Tuning a minibinder against a bacterial PHP domain

The most distinctive residue at this site is an arginine in one of the target's loops, where glutamates from two different binder helices converge. The target is a bacterial polymerase/histidinol phosphatase N-terminal domain-containing protein, and the binder is a helical design of 63 residues. All the structures and binding outcomes here come from computation, and none has been measured.

Target sequence: MRWWRADLHIHSTLSPCASLEMSPARIVAEARRARLDLIAVCDHNAAENGRYVRRAAGGEPVVLLGMEIQTAEEVEVLAVFADEEHAFQLEQELQQSLPDIPCDPDLFGDQVVVDEDGEIVRRVERLLLTPVALSLSEVVRRVEDRGGMAVPAHVDRLPGGLLAVLGLLPDGSWPEAVEIAPWTRLADAVRAWPELQGRAILRGSDAHYPTEIGRAWTELLCAEPSLAELRRAVQNAGGRAVRPSQETKEEC

Starting binder: MSVEELFQRVADNPLSDEATEDWIDAVRKSPELREENKRELQQDPKRTLREILAVHRVQQQRQ

Predicted structure:
């Protein structure tokens, strides 16, 4: 067992807010420079670029398929998968539930599928940066039914953070892990939201520009950088653990 | 003008740089917004605006 570095929250050219420099090859290069062992590309309601990031990475880093899903309650959830087929099945279901709003690139930016060689495969015409017509509980259920892991994103942030939007964690066993924003001091988050005590706390970069990869990560104490080991680590199984990186310093 | 009134001006004319800058400035000065969220606006104010505008358009489509 050893400590691994993970960043489960990276956007690519398929997110309209992200730089067009966030191609698969560039994401892999910056992840290697940051010494990340496990990454997930979580574009808004879209998973397709993760296939090309995985091809570009060739196993270093290990790449999970992912999406950042905005629920009907306007809560953002990271969904990560080991298996491409399951991720793409969910992507298709989510995109069928999106409002029929075109993505105006002058207003929202571009949404492009880019392959491992940097070539545009296609453009996504429907705006991905919108809530799906599914509740939080329904999104979590569909992710978990496909063997994925659902983690509420930057729970302390507006817009989209579960605690900032809803004020409390849902009843039941979910979530076992939450993500806090890159700049949030862990002690401050626990002080504001005492129910975070005893839960696994993750941090990701939420990178939209290449220079943001490496500003935040989660350390995993586990056997290997995989989804199965990440799940065991958030549960503290067999001496496994997670810990967030130190908060990103602000230079204002 | 309030933050809400300035957002409405952006929503009515979303390509207006003036309306966008007025909204950004009002949000930065708001005592109700946590410093963490103001920091994200400083780094990429258009990203935050696009997220909020997208939600607003979904709400209008449902009306």
């Amino acid at each position: 067992m050893r400590w691994w570095r993970a960043d489960l929250h990276i956007h690519s050219t398929l997110s309209p807010c992200a730089s067009l420099e966030m191609s698969p090859a560039r994401i892999v290069a910056e992840a290697r420079r940051a010494r990340l062992d496990l990454i997930a590309v979580c574009d808004h309601n879209a998973a397709e670029n993760g296939r090309y990031v995985r091809r570009a990475a060739g196993g270093e880093p290990v790449v999970l398929l992912g999406m950042e899903i905005q629920t009907a309650e306007e809560v953002e959830v990271l969904a990560v998968f080991a298996d491409e087929e399951h991720a793409f099945q969910l992507e298709q279901e989510l995109q069928q539930s999106l409002p029929d709003i075109p993505c105006d690139p002058d207003l929202f930016g571009d949404q492009v599928v880019v392959d491992e060689d940097g070539e545009i495969v296609r453009r996504v015409e429907r705006l991905l940066l919108t809530p799906v017509a599914l509740s939080l509980s329904e999104v979590v259920r569909r992710v978990e039914d496909r063997g994925g892991m659902a983690v509420p994103a930057h729970v302390d942030r507006l817009p989209g953070g579960l605690l900032a939007v809803l004020g409390l964690l849902p009843d039941g066993s979910w979530p076992e892990a939450v993500e806090i924003a890159p700049w949030t001091r862990l002690a401050d988050a626990v002080r504001a939201w005492p129910e975070l005590q005893g839960r696994a706390i993750l941090r990701g970069s939420d990178a939209h520009y290449p220079t943001e990869i490496g500003r935040a990560w989660t350390e995993l104490l586990c056997a290997e950088p995989s989804l199965a080991e990440l799940r065991r680590a958030v549960q503290n199984a067999g001496g496994r653990a997670v810990r967030p990186s130190q908060e990103t310093k602000e230079e204002c | 003008m309030s933050v809400e009134e300035l957002f409405q001006r952006v929503a009515d004319n979303p390509l207006s740089d003036e309306a966008t800058e007025d909204w950004i400035d009002a949000v930065r000065k708001s005592p109700e917004l946590r410093e963490e969220n103001k920091r994200e606006l400083q780094q990429d104010p258009k990203r935050t605006l696009r997220e909020i505008l997208a939600v607003h358009r979904v709400q209008q489509q449902r009306q």

That arginine is the target's Arg157, paired with the binder's Glu40 in helix 3 and Glu51 in helix 4. Mutations are always in the binder, and each mutant is compared with the parent sequence, meaning the best design so far.

The first mutant is Arg39Tyr/Gln59Arg. Arg39, in helix 3, rests on the target's Trp183 and Glu250, while Gln59, in helix 4, hydrogen bonds to the target's Glu74. In the presence of these mutations, predicted binding is enhanced, and this becomes the parent sequence. Tyr39 keeps both packing partners and hydrogen bonds to the nearby target backbone, and Arg59 forms a salt bridge with Glu74. The binder's Arg47 also gains one with the target's Asp206. Aromatic packing and charge pairing are both plausible contributors, but their shares can't be separated.

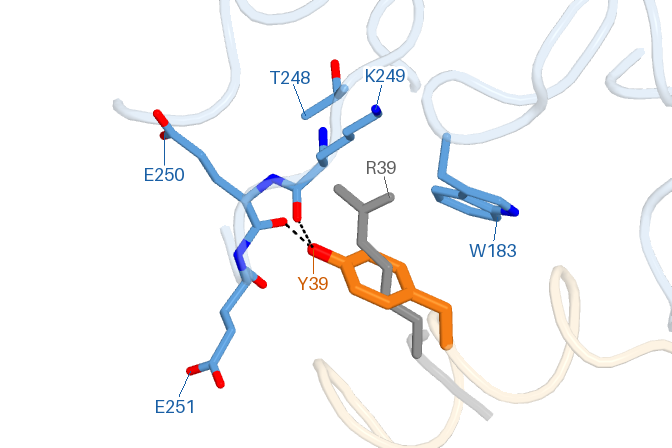
Arg39Tyr near the target's Trp183 and Glu250, with the old side chain gray, the new one orange and target residues blue. In every panel, a dashed line is a polar contact in that particular model; a bond that most other predictions lack is treated as absent in the text.

Thr48Asp/Arg59Asp changes two helix 4 residues: Thr48, which grazes the target's Pro159, and Arg59, the partner of its Glu74. Binding-wise, the variant is predicted to be severely impaired and is dropped. No reliable bound arrangement emerges. An acid facing Glu74 could turn attraction into repulsion, though Asp48 may share the blame.

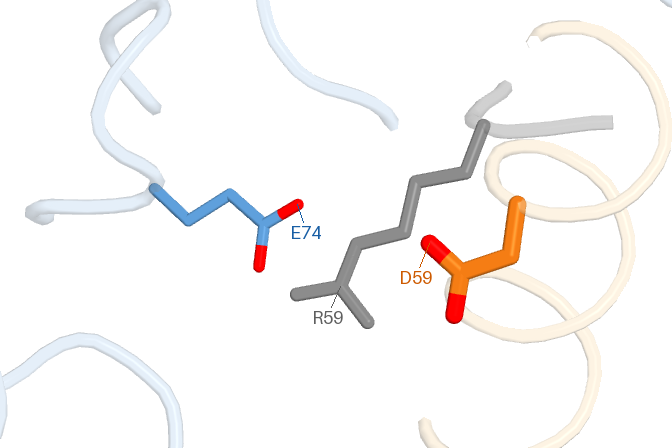
Arg59Asp beside the target's Glu74.

Tyr39Asn replaces the ring lying against the target's Trp183 and Glu250. Under this mutation, the modelled interface becomes weaker, so Tyr39 stays. Asn39 makes no lasting contact with the target. Arginine and tyrosine both reach the tryptophan, which suggests that asparagine is simply too short.

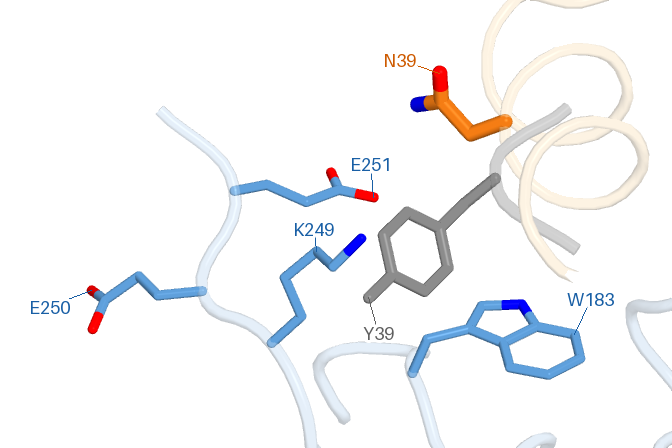
Tyr39Asn with the target's Trp183, Lys249, Glu250 and Glu251.

Arg47Glu reverses a charge in helix 4. Arg47 leans on the target's Cys17 and His208 and pairs with Asp206, but also lies near the target's Arg157 and Arg215. Predicted binding after the swap is worse than that of the parent sequence, which is kept. Glu47 preserves the packing and hydrogen bonds to His208, yet the salt bridge is gone. Pairing with Asp206 apparently matters more than escaping the neighboring positive charges.

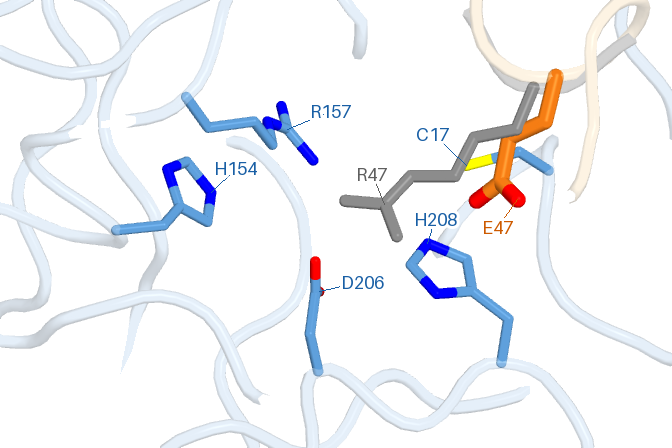
Arg47Glu among the target's Cys17, Arg157, Asp206 and His208.

Next is Pro14Tyr/Arg34Met/Arg57Trp/Arg59Gly. In the binder's loops, Pro14 sits on the target's Leu107 and Arg34 brushes its Asp188 and Ala192. In helix 4, Arg57 skims the target's Ile101, Leu107 and Phe108, and Arg59 pairs with Glu74. With these in place, binding is predicted to be far weaker, and the set is discarded. The model cannot place the binder with confidence. Glycine removes a salt bridge and tends to destabilize helices, but any of the four could be responsible.

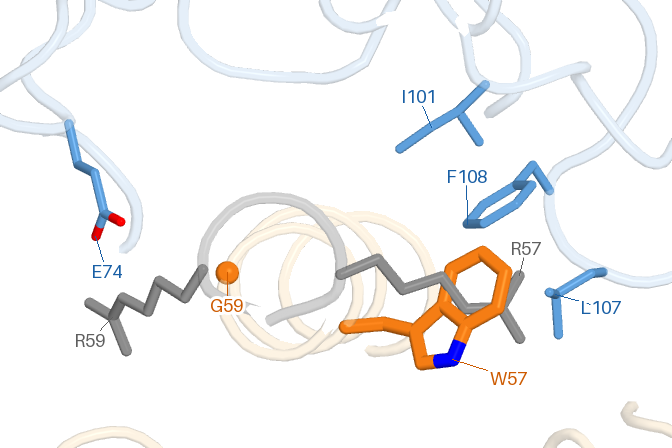
Arg57Trp and Arg59Gly with the target's Glu74, Ile101, Leu107 and Phe108.

Leu15Gly/Gln43Glu/Glu51Phe/Arg57Leu also alters four positions. Leu15, in a loop, touches the target's Leu107, Gln43 in helix 3 has no regular partner, and Arg57 makes only glancing contact. Glu51 pairs with the target's Arg157 while lying near its Glu76. In their presence, computed binding is diminished, and none is kept. Phe51 rests on the target's Gln70, Glu76 and Pro159, Glu43 pairs with its Arg215, and Leu57 meets its Ile101 and Phe108. Against that, Gly15 hardly reaches the target, and the salt bridges from binder positions 47 and 51 vanish. Those losses may outweigh the gains.

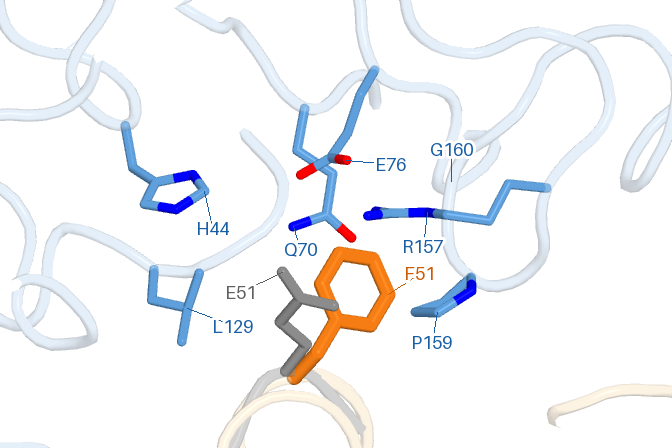
Glu51Phe among the target's Gln70, Glu76, Arg157 and Pro159.

Ile52Leu reshapes a helix 4 side chain that only just reaches the target's Pro159. Binding-wise, the variant is predicted to be improved, and it becomes the parent sequence. Leu52 now settles against the proline. Leucine branches farther from the backbone and suits helices better than isoleucine, and either property could help.

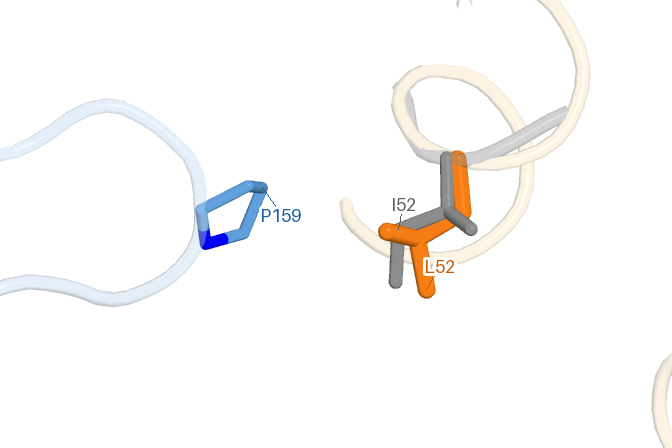
Ile52Leu next to the target's Pro159.

Leu6Ala/Leu15Phe/Glu40Asp/Asp44Asn is spread across the binder. Leu6, in helix 1, has no target partner, and Leu15 now touches the target's Asp106. Glu40 contacts its Arg157 and Trp183, and Asp44, in a loop, hydrogen bonds to its Tyr209. Under these mutations, the interface is expected to become stronger, and all four carry forward. Phe15 covers both Asp106 and Leu107, and Asp40 keeps the salt bridge and tryptophan contact. Asn44 largely lets go of Tyr209, while Ala6 stays clear of the target. The larger ring at 15 may help, but no mutant tests it alone.

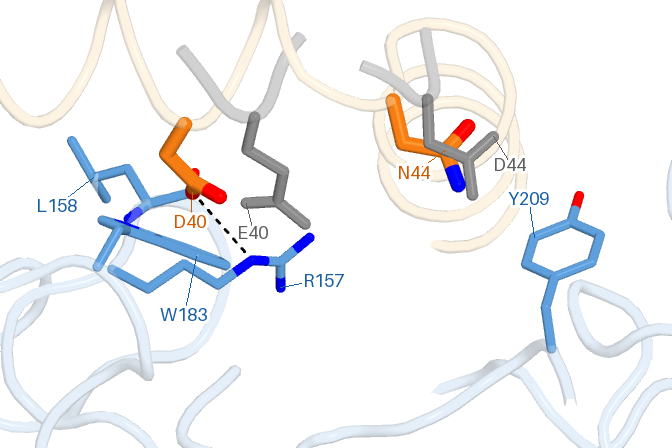
Glu40Asp and Asp44Asn with the target's Arg157, Leu158, Trp183 and Tyr209.

Pro14Val/Arg50Glu involves two residues facing the same target helix. Pro14 rests on its Leu107, while Arg50, in helix 4, lies against its Phe108 and hydrogen bonds to the backbone of both. Predicted binding after this pair is far worse than that of the parent sequence, so both are rejected. Val14 scarcely touches Leu107, and Glu50 keeps the packing but loses the hydrogen bonds. Glutamate cannot donate to backbone carbonyls as arginine does, a likely cost, though losing the rigid proline may also matter.

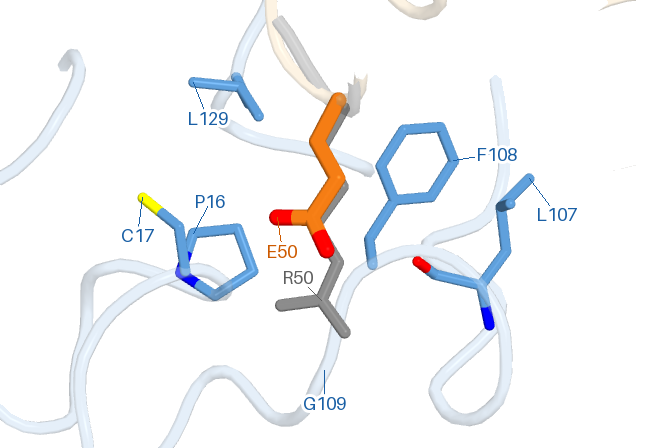
Arg50Glu near the target's Leu107, Phe108 and Gly109.

Lys29Ala trims a helix 2 residue that has no consistent target contact. With it in place, predicted binding is stronger, giving a new parent sequence. Ala29 doesn't touch the target either, although the binder's Asp40 gains a hydrogen bond to the target's Trp183. The effect is presumably indirect, and the contacts don't really explain it.

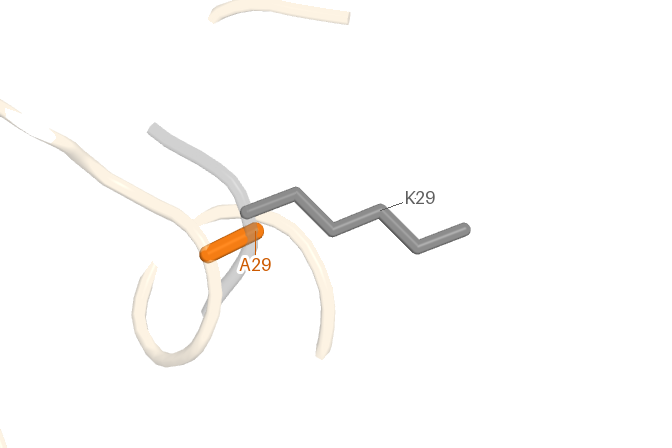
Lys29Ala, with no target residue close enough to draw.

Gln43Glu, on its own, puts a charge on a side chain that by now rests against the target's Trp183. In its presence, modelled binding is diminished, so Gln43 stays. Glu43 only brushes the target's Trp183 and Arg215, and the binder loses hydrogen bonds from Asp40 to Trp183 and from Thr48 to Arg157. A second acid one turn from Asp40 may unsettle this cluster.

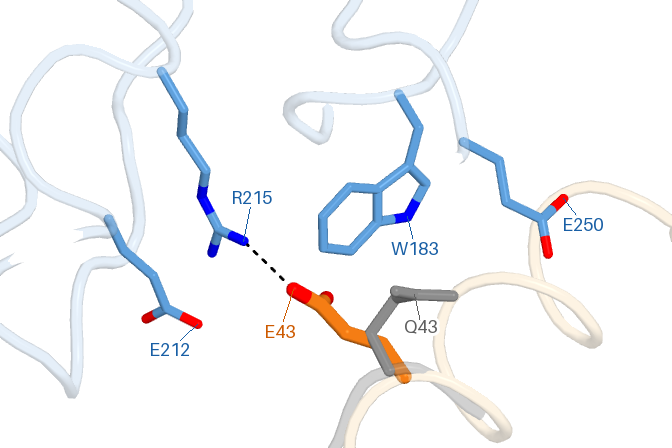
Gln43Glu with the target's Trp183, Glu212, Arg215 and Glu250.

Glu36Lys reverses a helix 3 charge that touches the target's Thr184 and sits near its Asp188. Binding-wise, the variant is predicted to be heavily impaired and is set aside. Lys36 finds no stable partner, the binder's Arg34 leaves the target's Trp193, and Asn37 loses its hydrogen bond to the target's Leu158 backbone. Removing a like-charge pair evidently isn't enough, perhaps because Glu36 helps position this whole stretch.

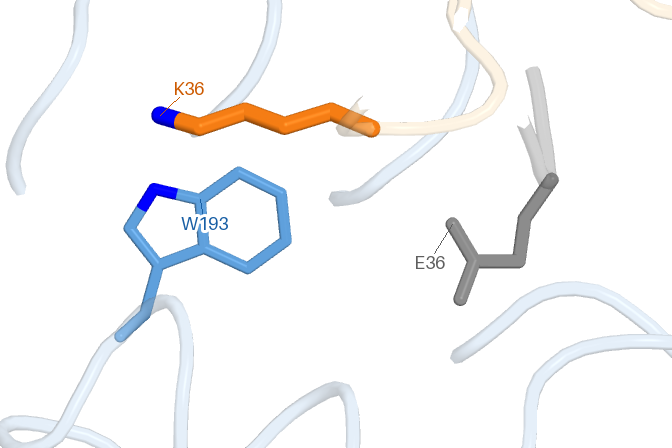
Glu36Lys near the target's Trp193, with the old binder laid onto the new pose.

Gln43Glu/Arg57Leu replaces the glutamine on the target's Trp183 along with the arginine skimming its Ile101, Leu107 and Phe108. Under this pair, the computed interface becomes weaker, and the parent sequence stands. Glu43 pairs with the target's Arg215 but also approaches its Glu212, and Leu57 lies against Ile101 and Phe108. Meanwhile the binder's Arg47 loses Asp206, and Asp40 loses its hydrogen bond. The new contacts seem to come at the expense of more useful ones.

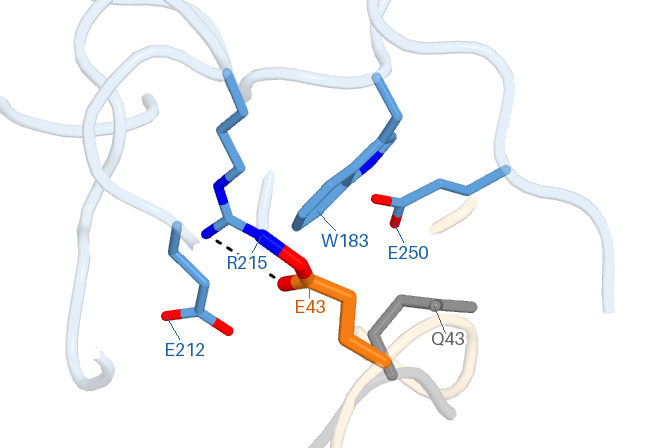
Gln43Glu, in the double mutant, with the target's Trp183, Glu212 and Arg215.

Arg57Leu alone changes only that lightly touching helix 4 arginine. Predicted binding after the mutation is worse than that of the parent sequence, so Arg57 remains. Leu57 again meets the target's Ile101 and Phe108, while the binder's Asn37 loses packing against the target's Arg157 and Leu158. The local contacts look favorable and don't account for the result.

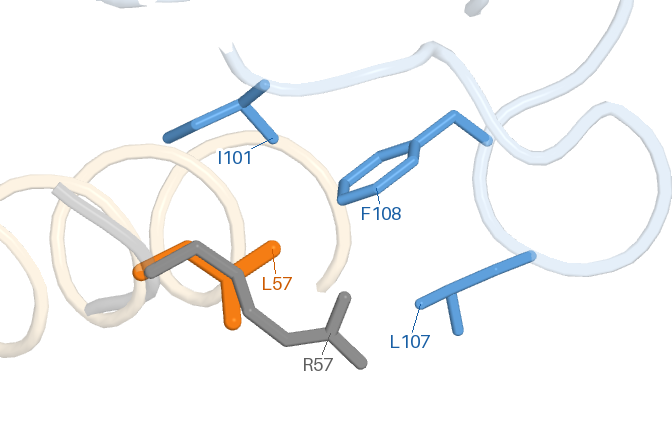
Arg57Leu beside the target's Ile101, Leu107 and Phe108.

Arg47Pro replaces the residue that contacts the target's Cys17, His208 and Asp206. With it in place, binding is predicted to be much weaker, and the mutant is discarded. No trustworthy complex is obtained. Like glutamate, proline gives up the salt bridge, but it also lacks reach and may distort helix 4, which could explain the larger drop.

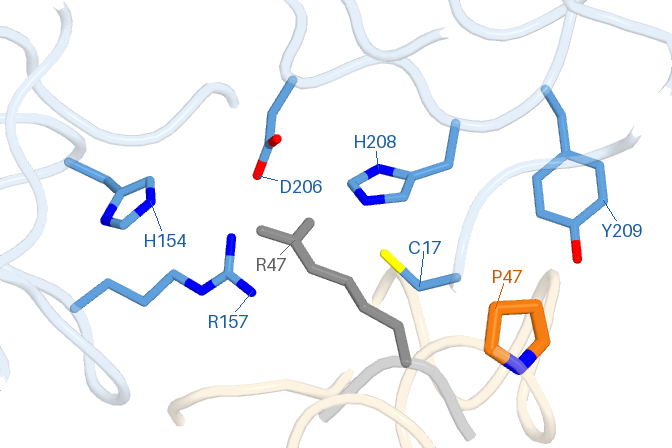
Arg47Pro among the target's Cys17, Asp206, His208 and Tyr209.

The best design overall is therefore the Lys29Ala mutant, which relative to the start carries Leu6Ala/Leu15Phe/Lys29Ala/Arg39Tyr/Glu40Asp/Asp44Asn/Ile52Leu/Gln59Arg. It is predicted to bind far better than the starting binder, with a confidently modelled interface.

Final binder: MSVEEAFQRVADNPFSDEATEDWIDAVRASPELREENKYDLQQNPKRTLRELLAVHRVRQQRQ

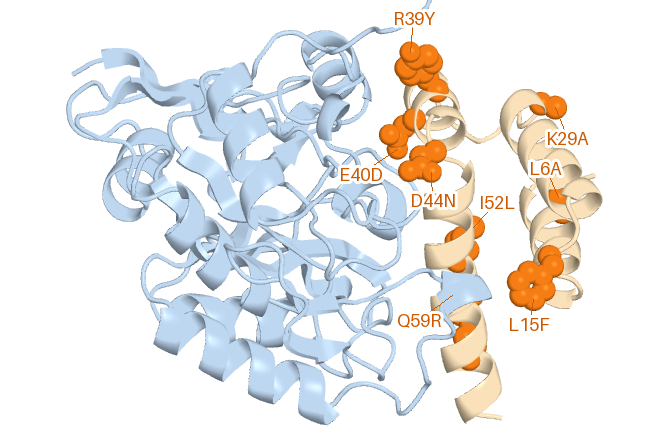
The final complex, with the target pale blue, the binder pale orange and side chains that differ from the start as orange spheres.

The predictions favor a binder whose helices 3 and 4 match the target's scattered charges. The best design has acids at 40 and 51 for the target's Arg157, and arginines at 47 for its Asp206, at 59 for its Glu74, and at 50 for the backbone of its Leu107 and Phe108. Packing comes from a long or aromatic side chain at 39 and a neutral glutamine at 43 on the target's Trp183, leucine at 52 on its Pro159, and Pro14 and Phe15 on its Leu107. The binder's Ala54, Val55 and Val58, never varied, cover the target's loop from Leu129 to Pro131.

Single mutants argue for alanine over lysine at 29, and against asparagine at 39, lysine at 36, glutamate at 43, leucine at 57, and glutamate or proline at 47. Acids at 50 and 59 also look risky, though they were tested only in combination. On this target, the predictions favor preserving the existing polar network over adding a contact or removing a nearby like charge at its expense.